Substitutions in a minibinder against 7,8-dihydroneopterin aldolase

The target is 7,8-dihydroneopterin aldolase, with the sequence: MERSAAVSDCIELRGIRVWGRHGANPGEKDRPQPFDLDLMLDVDLSAAERSDALADTIDYDALHRNVARIVQTRSFDLLERLAGEIAVLVLRDARVRRARVSIAKPRLLDGATPVVTLERAR

The starting minibinder has the sequence: MDDIQLEFILESLDKGDFEVAAEMVEDAKEQGLLSRDNWGERIEAKAESIDHPDKEEFLRRLRRLQ

Structure prediction before any mutation:
Amino acid sequence: MERSAAVSDCIELRGIRVWGRHGANPGEKDRPQPFDLDLMLDVDLSAAERSDALADTIDYDALHRNVARIVQTRSFDLLERLAGEIAVLVLRDARVRRARVSIAKPRLLDGATPVVTLERAR
Amino acid sequence: MDDIQLEFILESLDKGDFEVAAEMVEDAKEQGLLSRDNWGERIEAKAESIDHPDKEEFLRRLRRLQ
């Protein structure tokens, strides 16, 4: 894996709690379940640092709303699929070079929490 | 987005899933949503309209959160 020496900046959205209907087990989608999401976006922040302008950075509020909408309104069997859809959404902004999406289903497995972490780059 | 979470709460109550509704209400409280746009009043009105053995405990819990 090649690391870029020019960009190490990132934006994180941590602690996103959203209820939705995802799962492969029979009847699992009949009621909402909680999901905990964390996002990390590799983005060059230097323009926003110089300009102090909202147009030069990622709209955090819009990102949060759009991710929440996917979780709330779509329904998938696998967390891998849900995470992939979120990564696609996040990468629509050409300024995002890489997206890391982490999704947890808290306490699903009798005290164990399954977590899927997926990373995609342009 | 915020409105969808309210819809899930109200739908869960309609289905008799009072435990699920209570969990979502607690999350809404932690997220600062419960005090918005009369959410507490709307959730209370929905729960009161339903004949269910868990109704009174749910209502007591909802009232303590507000």

All structures and effects on binding described here are computed predictions, and nothing has been measured.

The first mutant carries Asp27Met, in helix 2 of the binder. The original aspartate lies against target Arg17, forms a salt bridge with it and hydrogen bonds to target Trp19. Predicted affinity falls sharply, and the starting design remains the template. The mutant cannot be placed on the target with confidence, so its contacts are unknown. Methionine cannot reproduce the polar interactions of a carboxylate, which is the likely cause.

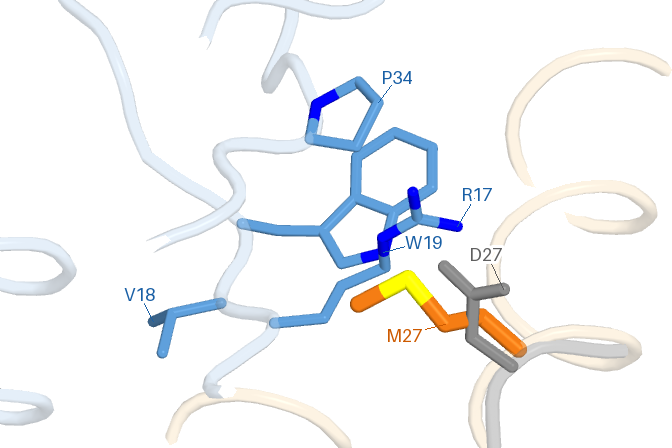
Asp27Met with target Arg17, Val18, Trp19 and Pro34, showing the old side chain in gray, the new one in orange and target residues in blue. Each close-up shows one of several predicted models, with close polar atoms joined by dashes; the discussion ignores those that don't recur across predictions.

Val20Glu, also in helix 2, replaces a valine that only grazes target Trp19, Arg31 and Pro32. This mutant is a poorer predicted binder than the template. The glutamate forms a salt bridge with Arg31, but the pairing may not repay the cost of bringing a charge close to the nonpolar tryptophan and proline rings.

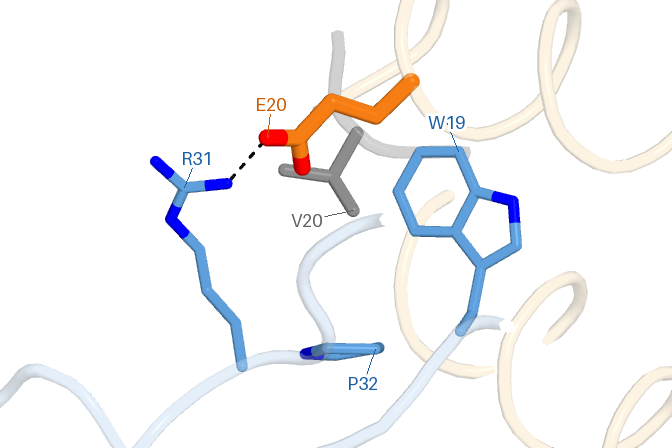
Val20Glu with target Trp19, Arg31 and Pro32.

Asp27Ser puts a small polar residue in place of the aspartate that bonds to target Arg17 and Trp19. Computed binding goes down steeply. Serine rests against Trp19 but makes neither the salt bridge nor the hydrogen bond, and binder Gln31 loses its hydrogen bond to the Arg17 backbone. Together with the methionine result, this suggests that the carboxylate anchors this part of helix 2.

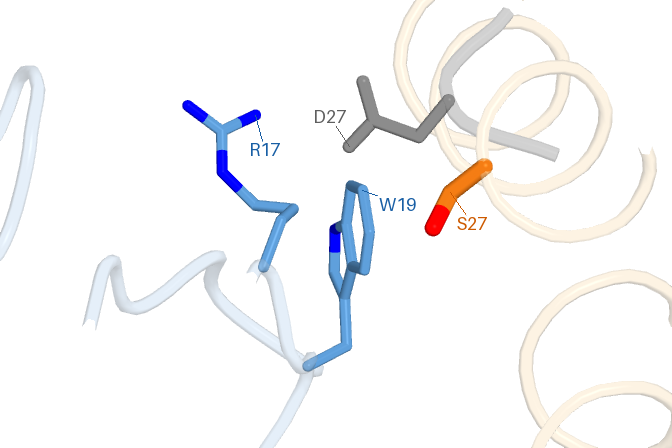
Asp27Ser beside target Arg17 and Trp19.

Asp37Asn removes the charge from a binder loop residue that has no lasting contact with the target. Predicted affinity is essentially unchanged, and the substitution is not kept. The asparagine also stays clear of the interface, which probably makes this charge unimportant.

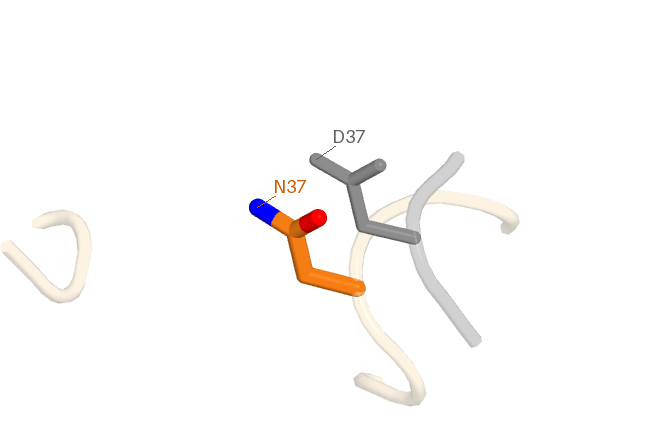
Asp37Asn, with no target residue near enough to show.

Phe8Met alters a helix 1 residue whose ring sits against target Trp19, Pro32 and Gln72. Computed binding goes up, and this mutant becomes the template. Methionine retains the contacts with Trp19 and Pro32, though not the one with Gln72. Since it gains no new partner, the benefit may come from a flexible, unbranched chain fitting this surface more comfortably than a rigid ring.

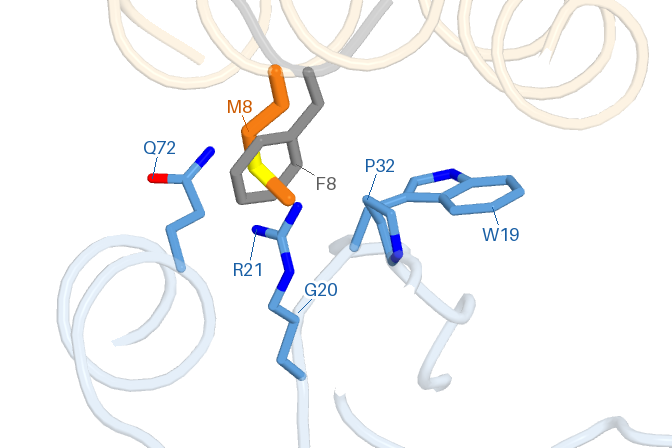
Phe8Met among target Trp19, Gly20, Arg21, Pro32 and Gln72.

Asp37Asn is next tested on the Phe8Met template, where the loop aspartate still has no stable partner on the target. Computed binding again stays level. Asparagine makes no contact here either, and the template keeps its aspartate.

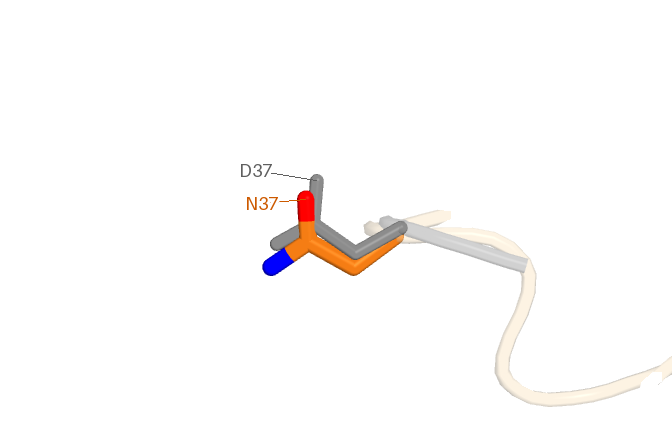
Asp37Asn on the Phe8Met template, with no target residue in drawing range.

Lys15Glu reverses the charge of a helix 1 lysine that lies near the similarly positive target Arg21. The mutant is about as good a predicted binder as the template and is not adopted. Glutamate removes the like-charge pairing but finds no steady partner. Elsewhere, binder Ile4 gains contact with target Arg69 and Thr73, and binder Gln5 hydrogen bonds to target Gln72. These apparently favorable changes leave the flat result unexplained.

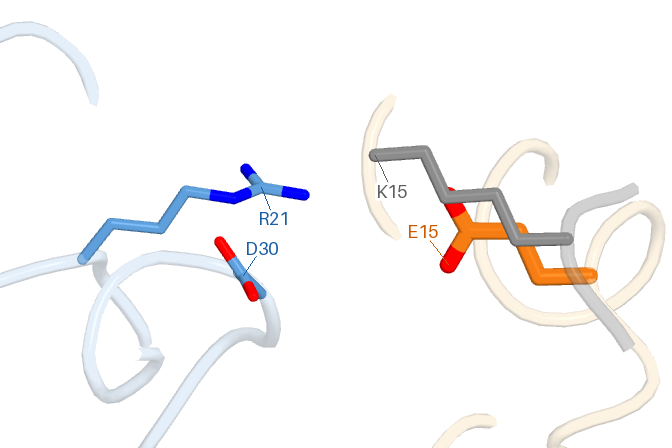
Lys15Glu with target Arg21 and Asp30.

Ala47Val enlarges a helix 3 residue that sits away from the target. The substitution is expected neither to help nor to hurt, and the template stands. Valine is likewise outside the interface, and the binder appears to tolerate its extra bulk.

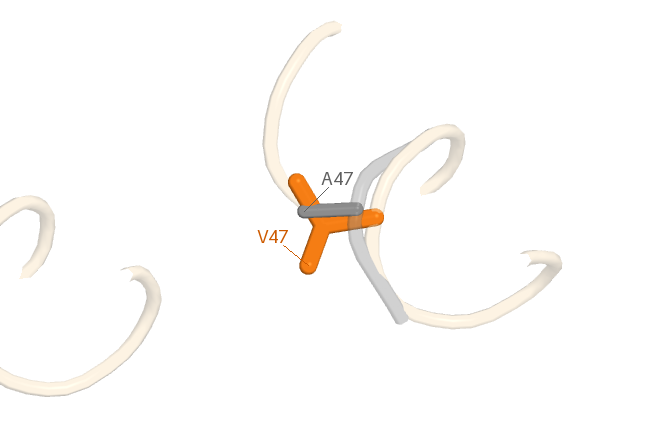
Ala47Val, with no target residue close enough to draw.

Leu10Met changes a helix 1 leucine that does not engage the target. Predicted affinity holds steady, so leucine stays. Methionine does not engage it either, and this exchange of similar nonpolar residues probably leaves the binding face undisturbed.

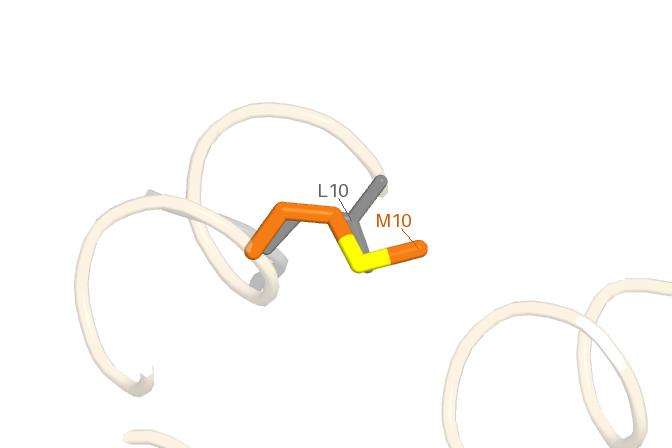
Leu10Met, with no target residue nearby to display.

Ile4Val shortens a helix 1 side chain that leans on target Gln72. The result is a poorer predicted binder. Valine touches both Gln72 and Thr73 of the target, and binder Met8 now reaches Gln72, so the contacts do not account for the decline. The extra carbon of isoleucine may simply fill the space against the target helix better.

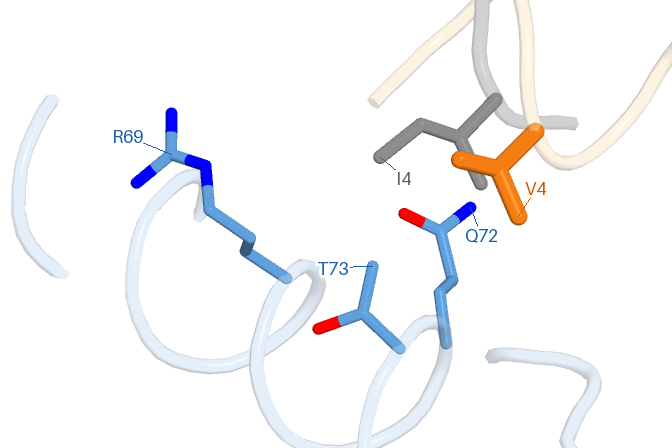
Ile4Val against target Arg69, Gln72 and Thr73.

Met1Ile replaces the first binder residue, which in the template lies against target His64 and Ala68. There is no appreciable change in computed binding, and methionine is retained. Isoleucine holds neither contact, suggesting that this probably mobile chain end contributes little.

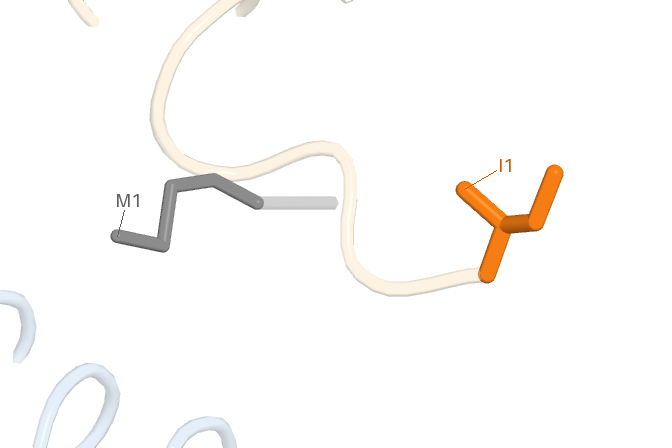
Met1Ile, with the old binder overlaid on the new pose and no target residue close enough to show.

Val20Ala trims the valine that lightly brushes target Trp19, Arg31 and Pro32. Predicted affinity falls. Alanine keeps marginal contact with Trp19 and Arg31 but no longer reaches Pro32. Valine therefore seems to supply useful nonpolar bulk despite its light touch.

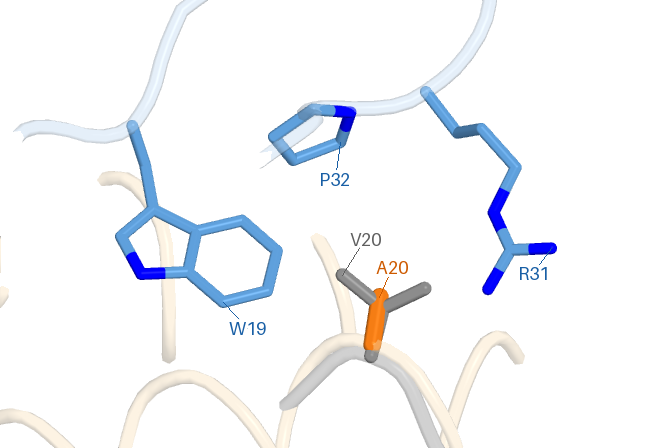
Val20Ala near target Trp19, Arg31 and Pro32.

Gln5Met exchanges a helix 1 glutamine that, in this template, makes only glancing contact with target Gln72. Computed binding is much the same, and the substitution is not carried forward. Methionine skims target Trp19 and Gln72, apparently trading one marginal interaction for another.

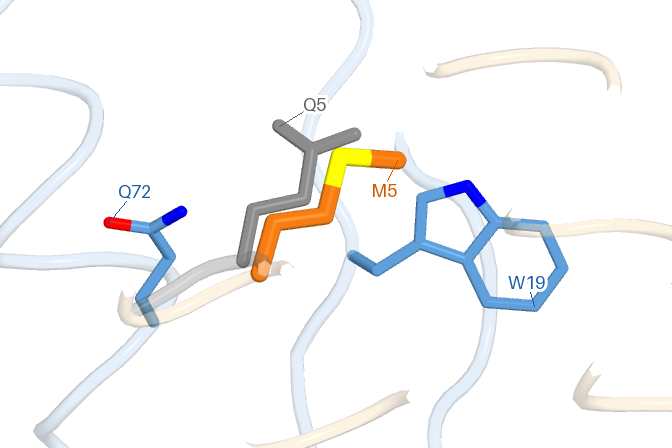
Gln5Met with target Trp19 and Gln72.

Met8Leu introduces a branched side chain where methionine nestles against target Trp19 and Pro32. This substitution is expected to hurt, and Met8 stays. Leucine keeps the Trp19 contact but loses Pro32. Because methionine is favored over both leucine and phenylalanine, reach and flexibility probably matter here in addition to nonpolar character.

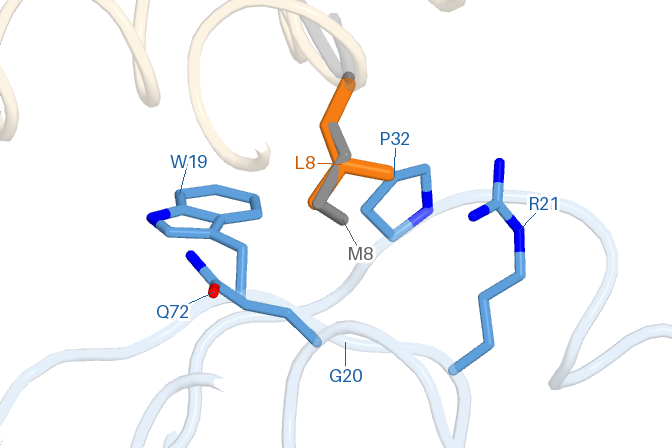
Met8Leu among target Trp19, Gly20, Arg21, Pro32 and Gln72.

Val20Asp places a short acidic residue where valine skirts target Trp19, Arg31 and Pro32. Computed binding goes down. Aspartate forms salt bridges with target Arg31 and Arg107, and binder Met8 gains contact with target Gln72, but binder Asp27 no longer lies closely against Trp19. As with glutamate, the ion pairs seem not to compensate for a charge at a site better suited to a nonpolar group.

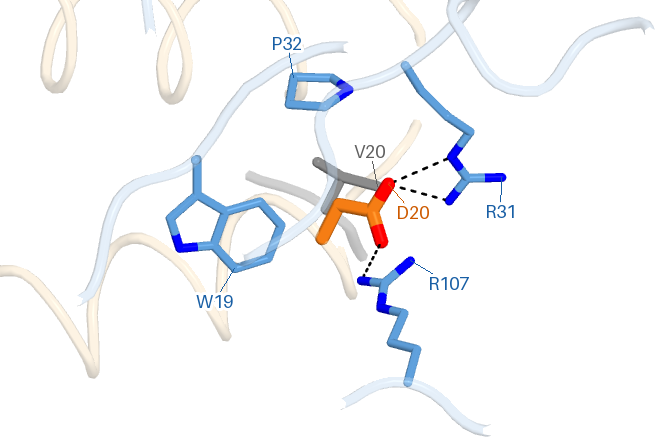
Val20Asp with target Trp19, Arg31, Pro32 and Arg107.

Val20Met substitutes a longer nonpolar chain for the same valine, at the fringe of target Trp19, Arg31 and Pro32. The mutant is a far poorer predicted binder. Methionine presses against all of these residues and binder Met8 reaches target Gln72, while binder Met24 loses its contact with Pro32. The larger side chain may crowd out its neighbor, so that closer contact at one position makes for a worse fit overall.

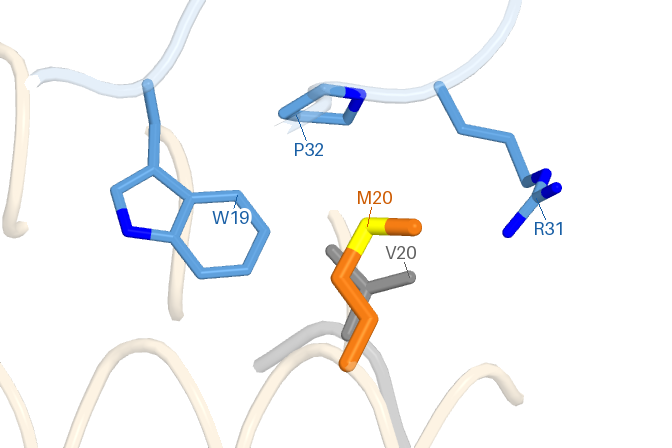
Val20Met against target Trp19, Arg31 and Pro32.

Asp2Ile changes an acidic residue in the loop before helix 1 that has no persistent target contact. Predicted affinity falls, and the template is unchanged. Isoleucine also stays off the target, and the only new contact is between binder Ile4 and target Thr73, which does not explain the loss. One possibility is that aspartate stabilizes the start of the helix, as it often does in other proteins.

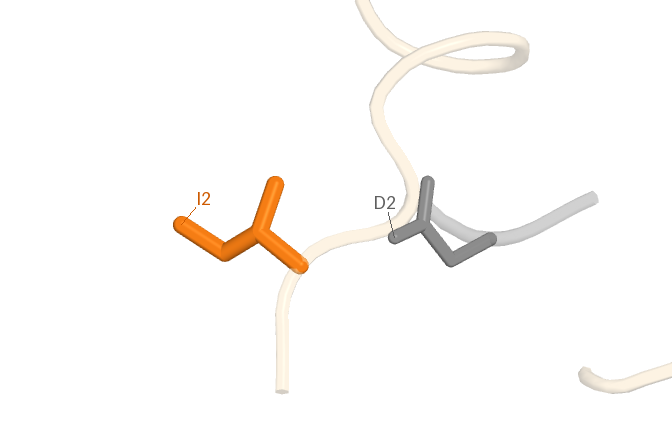
Asp2Ile, with the old binder superimposed on the new pose and no target residue in range.

Ser35Pro alters a serine in the loop after helix 2 that makes no regular contact with the target. Predicted affinity rises, and Phe8Met/Ser35Pro becomes the template. Proline does not touch the target itself, but binder Ile4 now meets target Thr73, binder Gln5 hydrogen bonds to target Gln72, and binder Val20 settles against target Trp19. Proline restricts the backbone and may hold the loop in a shape that seats both helices better. The same Ile4 and Gln5 contacts appear without benefit in Lys15Glu, so they are unlikely to be the whole explanation.

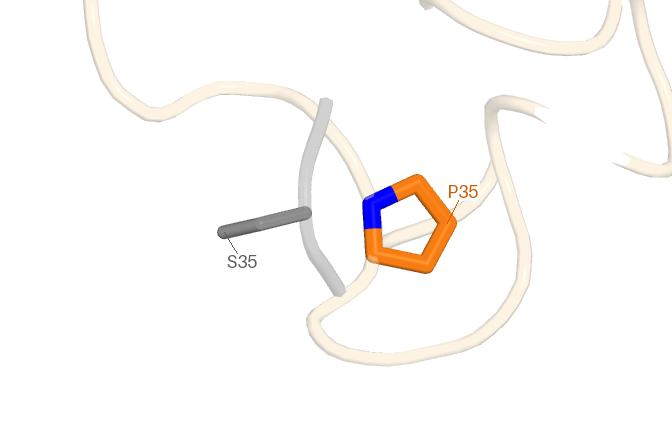
Ser35Pro, with the old binder overlaid on the new pose and no target residue near enough to draw.

Gln5Leu replaces the glutamine that now hydrogen bonds to target Gln72. Computed binding goes down by a wide margin, and glutamine is kept. Leucine cannot form that bond and scarcely reaches Gln72. Binder Ile4 loses target Thr73, while binder Gln31 loses both its hydrogen bond to the backbone of target Gly15 and its contact with target Ile16, suggesting a broader shift in the pose. Gln5Met may be tolerated because the earlier template has no such bond to lose, or because methionine is more adaptable than leucine.

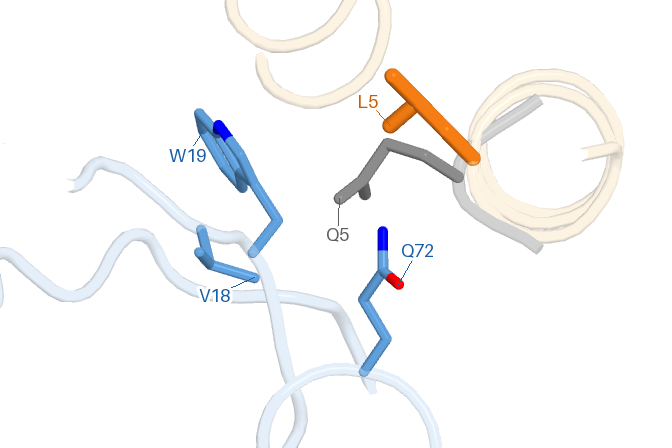
Gln5Leu with target Val18, Trp19 and Gln72.

The best design overall is Phe8Met/Ser35Pro, a far better predicted binder than the starting design, with a confidently modelled interface. Its sequence is: MDDIQLEMILESLDKGDFEVAAEMVEDAKEQGLLPRDNWGERIEAKAESIDHPDKEEFLRRLRRLQ

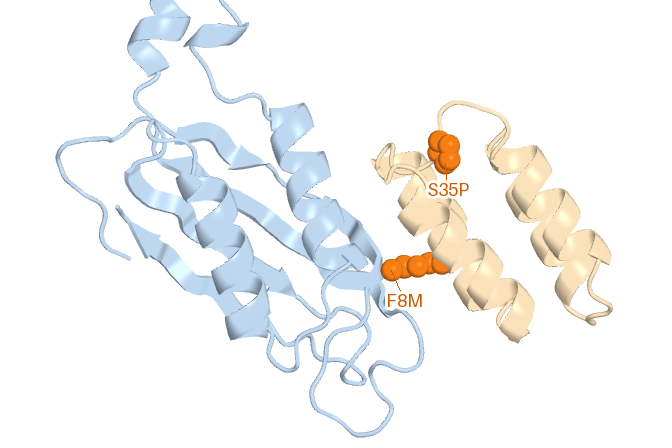
The final complex, with the target in pale blue, the binder in pale orange and the side chains of binder Met8 and Pro35 as orange spheres.

The predictions favor a binder that surrounds target Trp19 and Pro32 with well-fitted nonpolar side chains. Binder Met8 and Met24 contact both, and binder Val20, Glu23 and Asp27 also lie against the tryptophan. Position 8 does best with flexible methionine, and position 20 with compact valine. On the target helix, binder Ile4 covers Gln72 and Thr73 and is preferred to valine, while binder Leu33, which is untested, touches target Val18 and Ala68.

Around this patch, the predictions favor specific polar partners: aspartate at position 27 for target Arg17 and Trp19, and glutamine at position 5 for target Gln72. Binder Gln31 adds hydrogen bonds to target His64 and the backbone of target Gly15 and Arg17, and binder Glu11 and Glu23 pair with target Arg21 and Arg107, respectively, although no mutant tests these directly. Away from the interface, proline at position 35 is expected to help. The changes to avoid, on these predictions, are removing the carboxylate at 27, placing leucine at 5 or 8, shortening Ile4, putting isoleucine at 2, and making position 20 smaller, longer or acidic, even when that adds a salt bridge.